Q: A tryptophan, set in a helix with an arginine one turn along, is the most striking residue of this site on FliS, a flagellar secretion chaperone from Gammaproteobacteria. The binder is a 117-residue nanobody, numbered sequentially rather than by an antibody scheme.

The target sequence is: MSVRGAAAYQKVGTQSGAEFATPHRLIQMLLEGALEKMVIAKSHLQRNDIQGKGENINWAIRIIGGLQASIDKDKGGEVAETLASLYNYIVTRLSEANSENDISKIDESIAIIHNIKDGWDGISEEADKIHHQQSSQGE

The starting binder is: QLQLVESGGGLVQAGGSMRLSCAASGSISYLIMGWHRQAPGKQRELVAAIVGEYTLYDDSVKGRFTISRDNTKNTVYLQMNSLKVEDTAVYYCARIALTLLGYYVYWGQGTQVTVSS

This is the structural model for those sequences.
Amino acid sequence: MSVRGAAAYQKVGTQSGAEFATPHRLIQMLLEGALEKMVIAKSHLQRNDIQGKGENINWAIRIIGGLQASIDKDKGGEVAETLASLYNYIVTRLSEANSENDISKIDESIAIIHNIKDGWDGISEEADKIHHQQSSQGE
Amino acid sequence: QLQLVESGGGLVQAGGSMRLSCAASGSISYLIMGWHRQAPGKQRELVAAIVGEYTLYDDSVKGRFTISRDNTKNTVYLQMNSLKVEDTAVYYCARIALTLLGYYVYWGQGTQVTVSS
């Protein structure tokens, strides 16, 4: 008999991990988390809740900064530099949106992350093959 | 290249606790870091991940395991509580590095955790 447990399911996305057996899925979840924080921030700003907006923008910046910091510049060449610049641009735009209360900069950031996520989602079959190969490389 | 060295594994009775450490040779600030495990006869699977203060867990360990990071020591931790025999595995610290449409995993050498009944 489970007397409780239901309330624990609603913690912030940092505790959601039911399906992430692979690094590809982990990256999907980070991109989804960043999008969620930006959408929530936009909703707060539309209701003139400046504190709620700032808290959620700051979480989005942390997630996106981690994605940027994890790019392998040595193996990625010009493409990795372009992706790192794109993430850096988004962090800058979110910082500006936060100080200026500018919904249009939040929308731009959402659109860019959506495009990145669409590309990431589109390689899920190939990423599973890459994951198996790469998980044996460190051995 | 960033080097990762795990420590803290060993033998523990079911219900017990253990903390694993992963010392990195350089800064791990903002990197995507993870703990994976490989039980006998199974594939290596991600158990927990951390980026900044943002954490994610596999359902099998949620509520029992906690991943954390100390950036001043360049160390990632895995606190494991309420251990079960099923948690027996080699545990690997990992850095996940991204390319545009792919990734690489840089592994430590692993530390054995054995949970006895």
């Amino acid at each position: 008999m489970s007397v409780r447990g239901a309330a624990a399911y609603q913690k912030v996305g940092t505790q959601s991990g039911a399906e992430f057996a692979t690094p590809h899925r982990l990256i999907q979840m980070l991109l989804e988390g960043a999008l969620e924080k930006m959408v929530i921030a936009k909703s707060h700003l539309q209701r003139n809740d400046i504190q709620g907006k700032g808290e959620n923008i700051n979480w989005a910046i942390r997630i996106i900064g981690g994605l940027q910091a994890s790019i392998d510049k040595d193996k990625g060449g010009e493409v990795a530099e372009t992706l790192a610049s794109l993430y850096n641009y988004i962090v800058t735009r979110l910082s500006e949106a936060n100080s200026e209360n500018d919904i249009s900069k939040i929308d731009e950031s959402i659109a860019i992350i959506h495009n990145i996520k669409d590309g990431w989602d589109g390689i899920s079959e190939e990423a599973d093959k890459i994951h198996h190969q790469q998980s044996s490389q460190g051995e | 290249q960033l080097q990762l060295v795990e420590s803290g594994g060993g033998l523990v009775q079911a219900g017990g606790s253990m903390r694993l450490s992963c010392a990195a040779s350089g800064s791990i600030s903002y990197l995507i870091m993870g703990w994976h495990r490989q039980a006998p006869g199974k594939q290596r699977e991600l158990v927990a991940a951390i980026v900044g203060e943002y954490t994610l867990y596999d359902d099998s360990v949620k509520g029992r395991f906690t991943i954390s990071r100390d950036n001043t020591k360049n160390t990632v931790y895995l606190q494991m509580n309420s251990l079960k025999v099923e948690d027996t595995a080699v545990y690997y610290c990992a850095r996940i590095a991204l390319t545009l449409l792919g990734y690489y995993v840089y592994w430590g050498q692993g530390t054995q955790v054995t949970v006895s009944s």

How are the candidates judged?

A: Every structure and outcome here is a computed prediction, with no binding measurement behind it. Each candidate is made from the parent, the best design so far, and compared with it. Mutations are always in the binder.

Q: Binder Tyr57, in CDR2, only grazes target Ala18 and Phe20. Should Y57L bind worse than the parent?

A: No, it is predicted to bind about the same, so the parent stays. The leucine makes no lasting contact with the target, which suggests the ring contributes little.

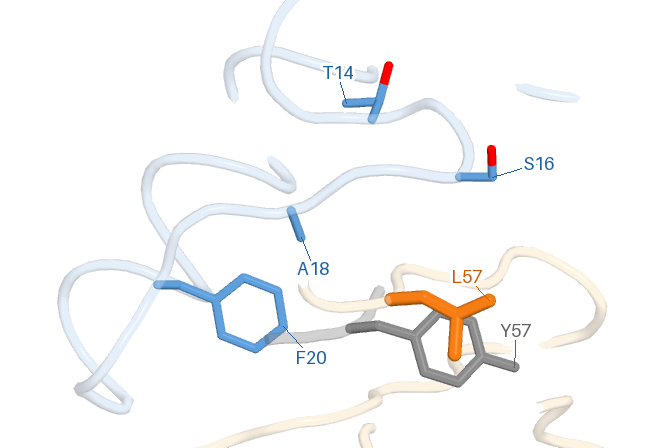
Y57L is shown with the old side chain gray, the new one orange, and target Thr14, Ser16, Ala18 and Phe20 blue. Throughout, dashed lines are the polar contacts of just the one model drawn; a bond that most other predictions lack is treated as absent in the text.

Q: Does Y57I, at the same position, reduce affinity?

A: No, predicted affinity stays as it is. Isoleucine just brushes target Phe20, again consistent with a tolerant spot at the rim.

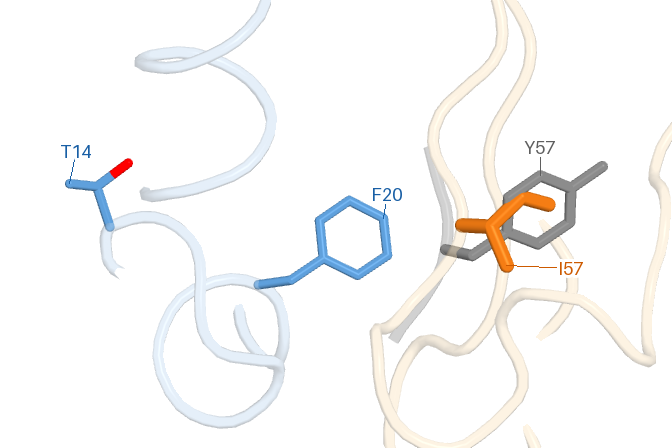
Y57I is shown with target Thr14 and Phe20.

Q: In CDR3, binder Leu101 rests against target Ile123. What's the verdict on L101G?

A: Neutral, with modelled binding essentially unchanged. Glycine hardly reaches Ile123 and the binder shifts position, so this leucine's contact seems dispensable.

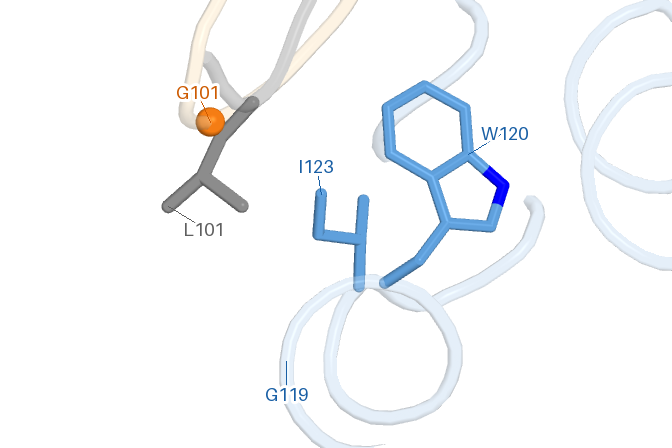
L101G is shown with target Gly119, Trp120 and Ile123.

Q: Binder Tyr104, also in CDR3, lies against target Lys75 and Gln134. What is the expected outcome of Y104L?

A: Probably diminished binding. The candidate has no reliable placement on the target, so contacts cannot explain the loss.

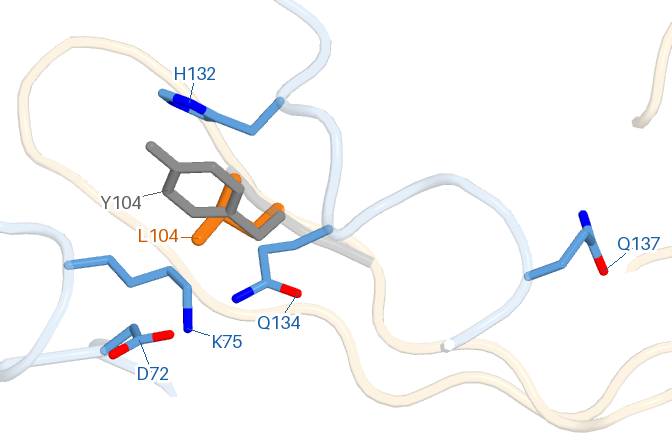
Y104L is shown with target Asp72, Lys75, His132 and Gln134.

Q: Binder Leu98, in CDR3, nestles among target Ile27, Leu67 and Ser70, and its backbone hydrogen-bonds to those of Ser70 and Asp72. Should L98S bind worse?

A: Yes, it is predicted to be worse than the parent. Serine keeps the backbone bonds but loses the side-chain packing. It is probably too small and polar for this largely hydrophobic patch.

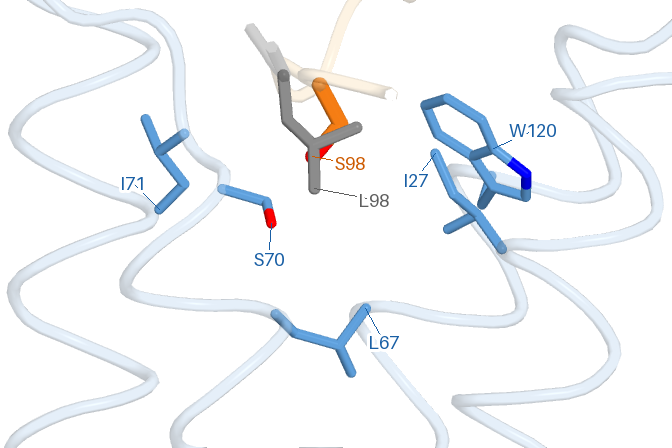
L98S is shown with target Ile27, Leu67, Ser70 and Ile71.

Q: Binder Leu56, in CDR2, touches target Phe20, Leu26, Met29 and Leu30. Does L56F reduce affinity?

A: No, computed affinity is about level. Phenylalanine meets the same residues, so this greasy surface apparently accepts a larger hydrophobic group without rewarding it.

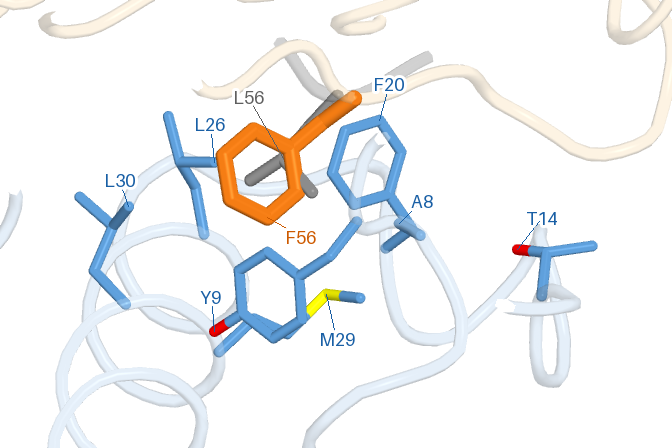
L56F is shown with target Phe20, Leu26, Met29 and Leu30.

Q: What's the verdict on Y104E, replacing the binder tyrosine beside target Lys75 and Gln134?

A: Neutral in the prediction. The binder shifts, and the glutamate forms a salt bridge with target Lys75 and touches Ser135, but sits near the like charge of Asp72. Attraction and repulsion may cancel. Set against leucine, this suggests the position prefers a polar tip.

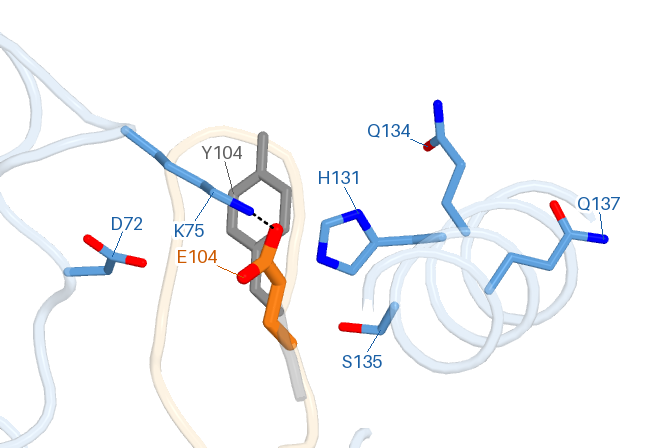
Y104E is shown with target Asp72, Lys75, Gln134 and Ser135.

Q: Y103R/Y104V replaces that tyrosine and its neighbour, binder Tyr103, which sits among target Pro23, His24, Trp120 and His131. What is the expected outcome?

A: Probably greatly diminished binding, and no dependable bound structure emerges. Losing both rings may strip CDR3 of much of its packing, but neither mutation can be blamed alone.

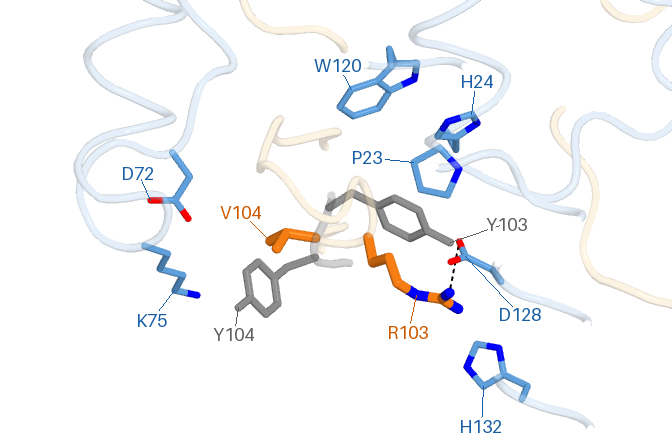
Y103R/Y104V is shown with target Pro23, His24, Lys75 and Trp120.

Q: Binder Val51, in CDR2, fits against target Leu30 and Gly66. Should V51L bind worse than the parent?

A: Yes, far worse in the prediction, which leaves the binder's placement uncertain. A glycine lets a partner come very close to a helix, so there may be no room for the longer leucine.

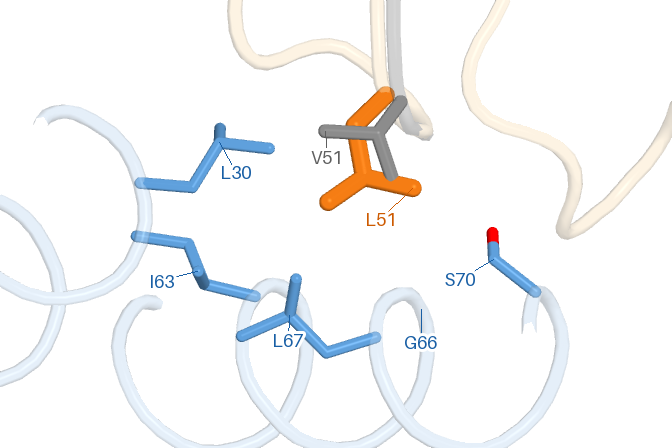
V51L is shown with target Leu30, Ile63, Gly66 and Leu67.

Q: Back at binder Leu56, against target Phe20, Leu26, Met29 and Leu30, does L56R reduce affinity?

A: Yes, it reduces predicted affinity. Arginine keeps only the Met29 contact. Since leucine and phenylalanine both serve, the likely trouble is a charge on a hydrophobic surface.

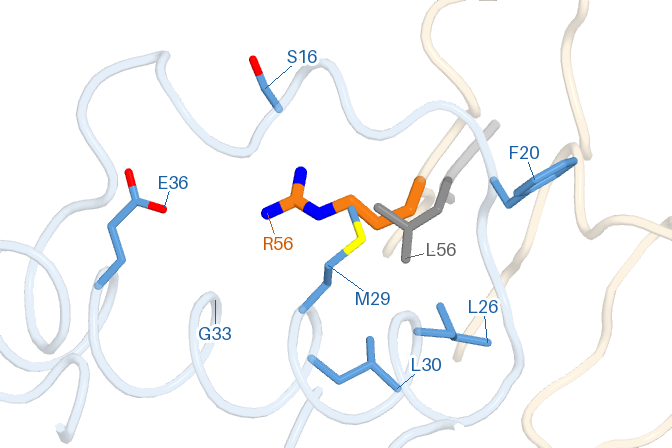
L56R is shown with target Phe20, Leu26, Met29 and Leu30.

Q: What's the verdict on L98G, which removes the binder side chain lying among target Ile27, Leu67 and Ser70?

A: Very unfavourable, with much weaker modelled binding and no trustworthy arrangement of the complex. Like serine, glycine cannot fill the space, and its flexibility may also unsettle the backbone pairing. The starting design is still the parent.

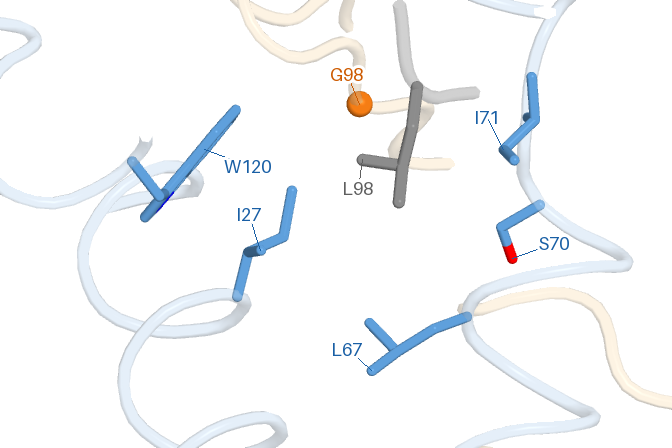
L98G is shown with target Ile27, Leu67, Ser70 and Ile71.

Q: In CDR1, binder Tyr30 skims target Gly65, Gly66, Ala69 and Ser70. What is the expected outcome of Y30K?

A: Probably improved binding, and this candidate becomes the parent. Lysine settles against Ala69, with no salt bridge evident. Its flexible chain may fit this face of small residues better than a rigid ring does.

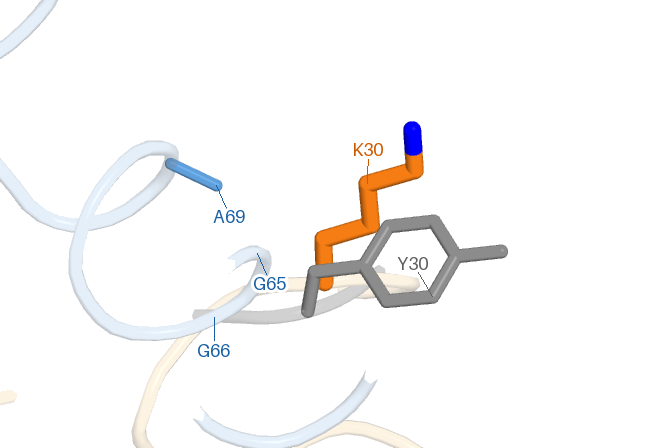
Y30K is shown with target Gly65, Gly66 and Ala69.

Q: Binder Leu100, in CDR3, leans on target Val79. Should L100G bind worse than the new parent?

A: No, it is predicted to bind better, and it is carried forward with Y30K. Glycine only brushes target Val79 and Leu83, but binder Thr99 now meets target Lys75 and Gly76, while binder Tyr106 loses its hydrogen bond to Lys75. Glycine may let the loop settle more comfortably.

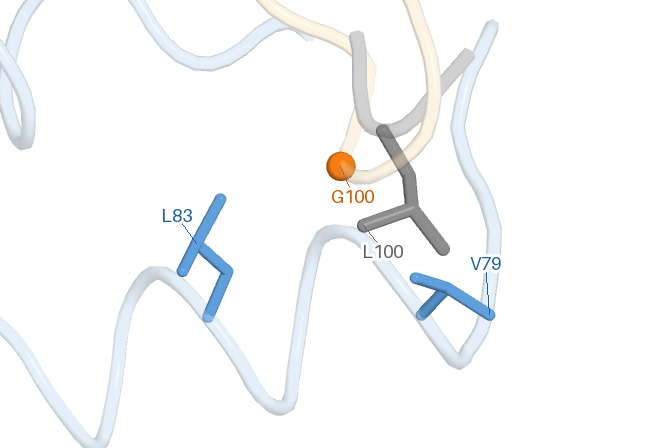
L100G is shown with target Val79 and Leu83.

Q: Binder Tyr54, in CDR2, contacts target Leu30, Trp59 and Ile63, while binder Ala97, in CDR3, scarcely reaches target Ser70 and Asp72. Does Y54I/A97I reduce affinity?

A: Yes, computed affinity falls. Ile54 keeps Trp59 and Ile63 but loses Leu30, and Ile97 presses against Asp72. Binder Glu53 also leaves Trp59, and binder Tyr106 loses its hydrogen bond to Asp72. The missing ring may matter, though the two effects cannot be separated.

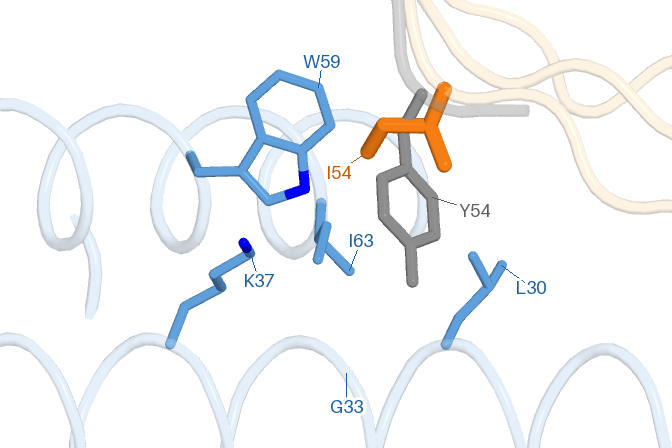
Y54I is shown with target Leu30, Trp59 and Ile63.

Q: G52D/A97V changes that same alanine along with binder Gly52, a CDR2 residue with no consistent target contact. What's the verdict?

A: Favourable: predicted binding improves, and both mutations join the parent. Asp52 lies against target Arg62 and Val97 against target Asp72, although binder Tyr106 again loses its bond to Asp72. An acid near arginine and a modestly larger side chain at 97 are both plausible gains, but neither is tested alone.

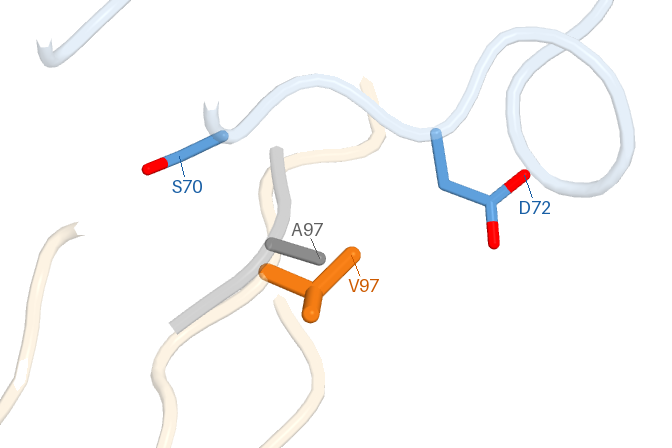
A97V is shown with target Ser70 and Asp72.

Q: In this parent, binder Tyr54 still meets target Leu30, Trp59 and Ile63, and binder Tyr104 touches target Lys75, Ile130 and His132. What is the expected outcome of Y54V/Y104S?

A: Probably diminished binding. Val54 loses Leu30, and Ser104 keeps only a faint touch on Lys75. Binder Glu53 and Leu56 also part from target Trp59 and Met29, respectively. Both replacements may be too short, and either could be responsible.

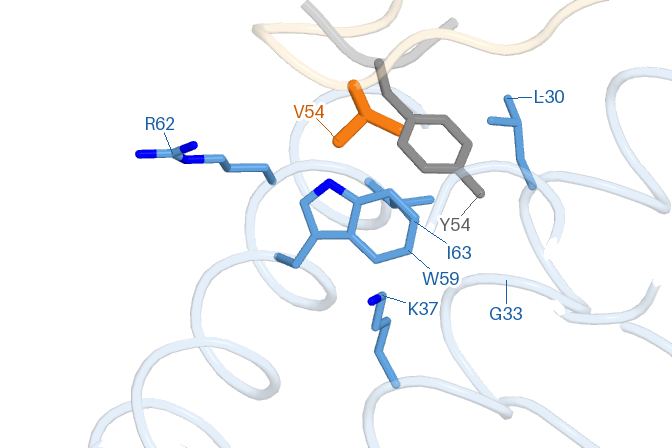
Y54V is shown with target Leu30, Trp59, Arg62 and Ile63.

Q: Binder Leu31, in CDR1, now grazes target Ala69 and Ser70, and binder Ile96, in CDR3, touches target Leu26. Should L31Y/I96V bind worse?

A: No, it is expected to bind about the same, so neither mutation is kept. Tyr31 rests on Ala69 and Val96 on target Ile27. Elsewhere, contacts are both gained and lost, and may roughly balance.

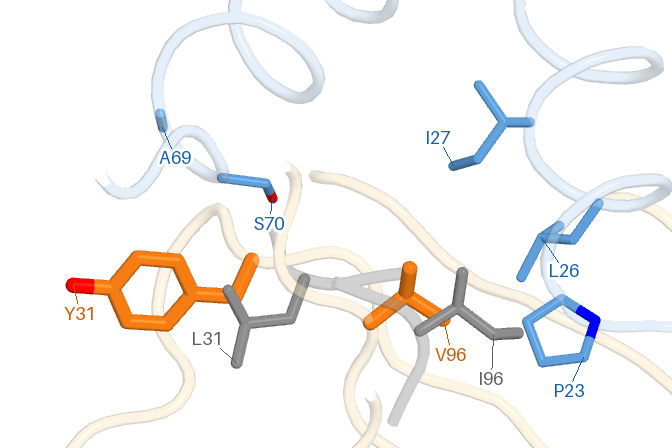
L31Y/I96V is shown with target Leu26, Ile27, Ala69 and Ser70.

Q: Binder Tyr103 still sits among target Pro23, His24, Trp120 and His131. Does Y103N reduce affinity?

A: Yes, it lowers modelled affinity. Asparagine keeps Trp120 and gains a hydrogen bond to target Asp128, but loses the proline and both histidines. That bond apparently cannot replace the ring's broad packing.

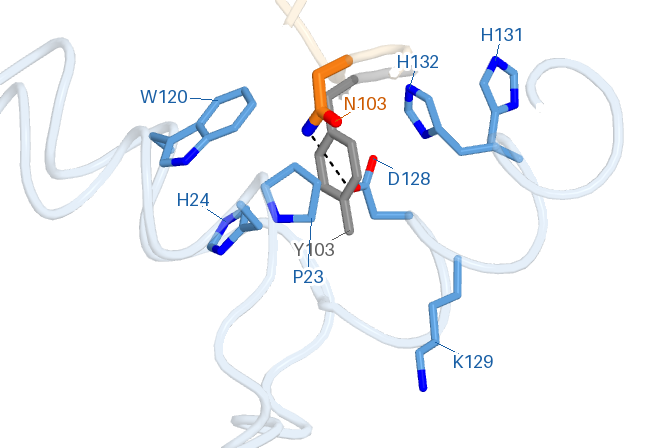
Y103N is shown with target Pro23, His24, Trp120, Asp128 and His131.

Q: Which design comes out best overall?

A: The one carrying Y30K/G52D/A97V/L100G. It is predicted to bind far better than the start, and its interface is modelled with confidence.

Its sequence is: QLQLVESGGGLVQAGGSMRLSCAASGSISKLIMGWHRQAPGKQRELVAAIVDEYTLYDDSVKGRFTISRDNTKNTVYLQMNSLKVEDTAVYYCARIVLTGLGYYVYWGQGTQVTVSS

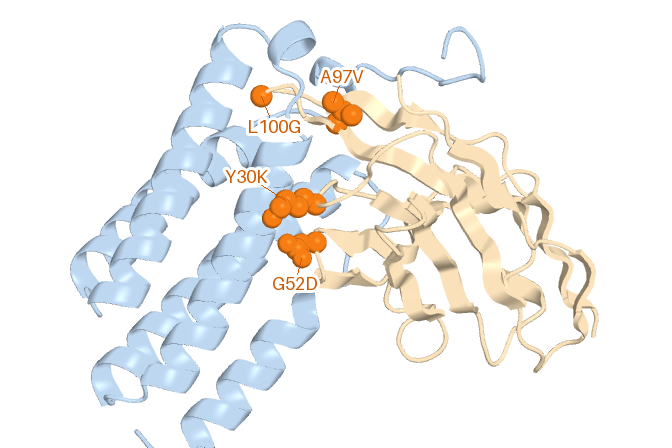
The whole final complex is shown with the target pale blue, the binder pale orange, and the side chains that differ from the start as orange spheres.

Q: What does this target want from a binder?

A: The predictions favour well-fitted hydrophobic side chains against its helices. Binder Leu98 fills the patch at target Ile27 and Leu67 while its backbone pairs with Ser70 and Asp72. Binder position 51 suits a compact valine opposite target Gly66, position 56 takes leucine or phenylalanine near target Met29 and Leu30, and position 103 suits tyrosine's ring beside target Trp120. Binder Tyr54, against target Trp59, also looks worth keeping, though that evidence comes only from paired mutations.

Around this core, the predictions favour lysine at binder position 30, glycine at 100, and Asp52 with Val97 as a pair, the aspartate joining binder Glu53 at target Arg62. Binder position 104 accepts tyrosine or glutamate, both polar at the tip and able to reach target Lys75, while positions 57 and 101 tolerate the changes tried.

They argue against shrinking binder Leu98 or Tyr103, lengthening Val51, putting a charged arginine at 56, or placing a purely hydrophobic leucine at 104.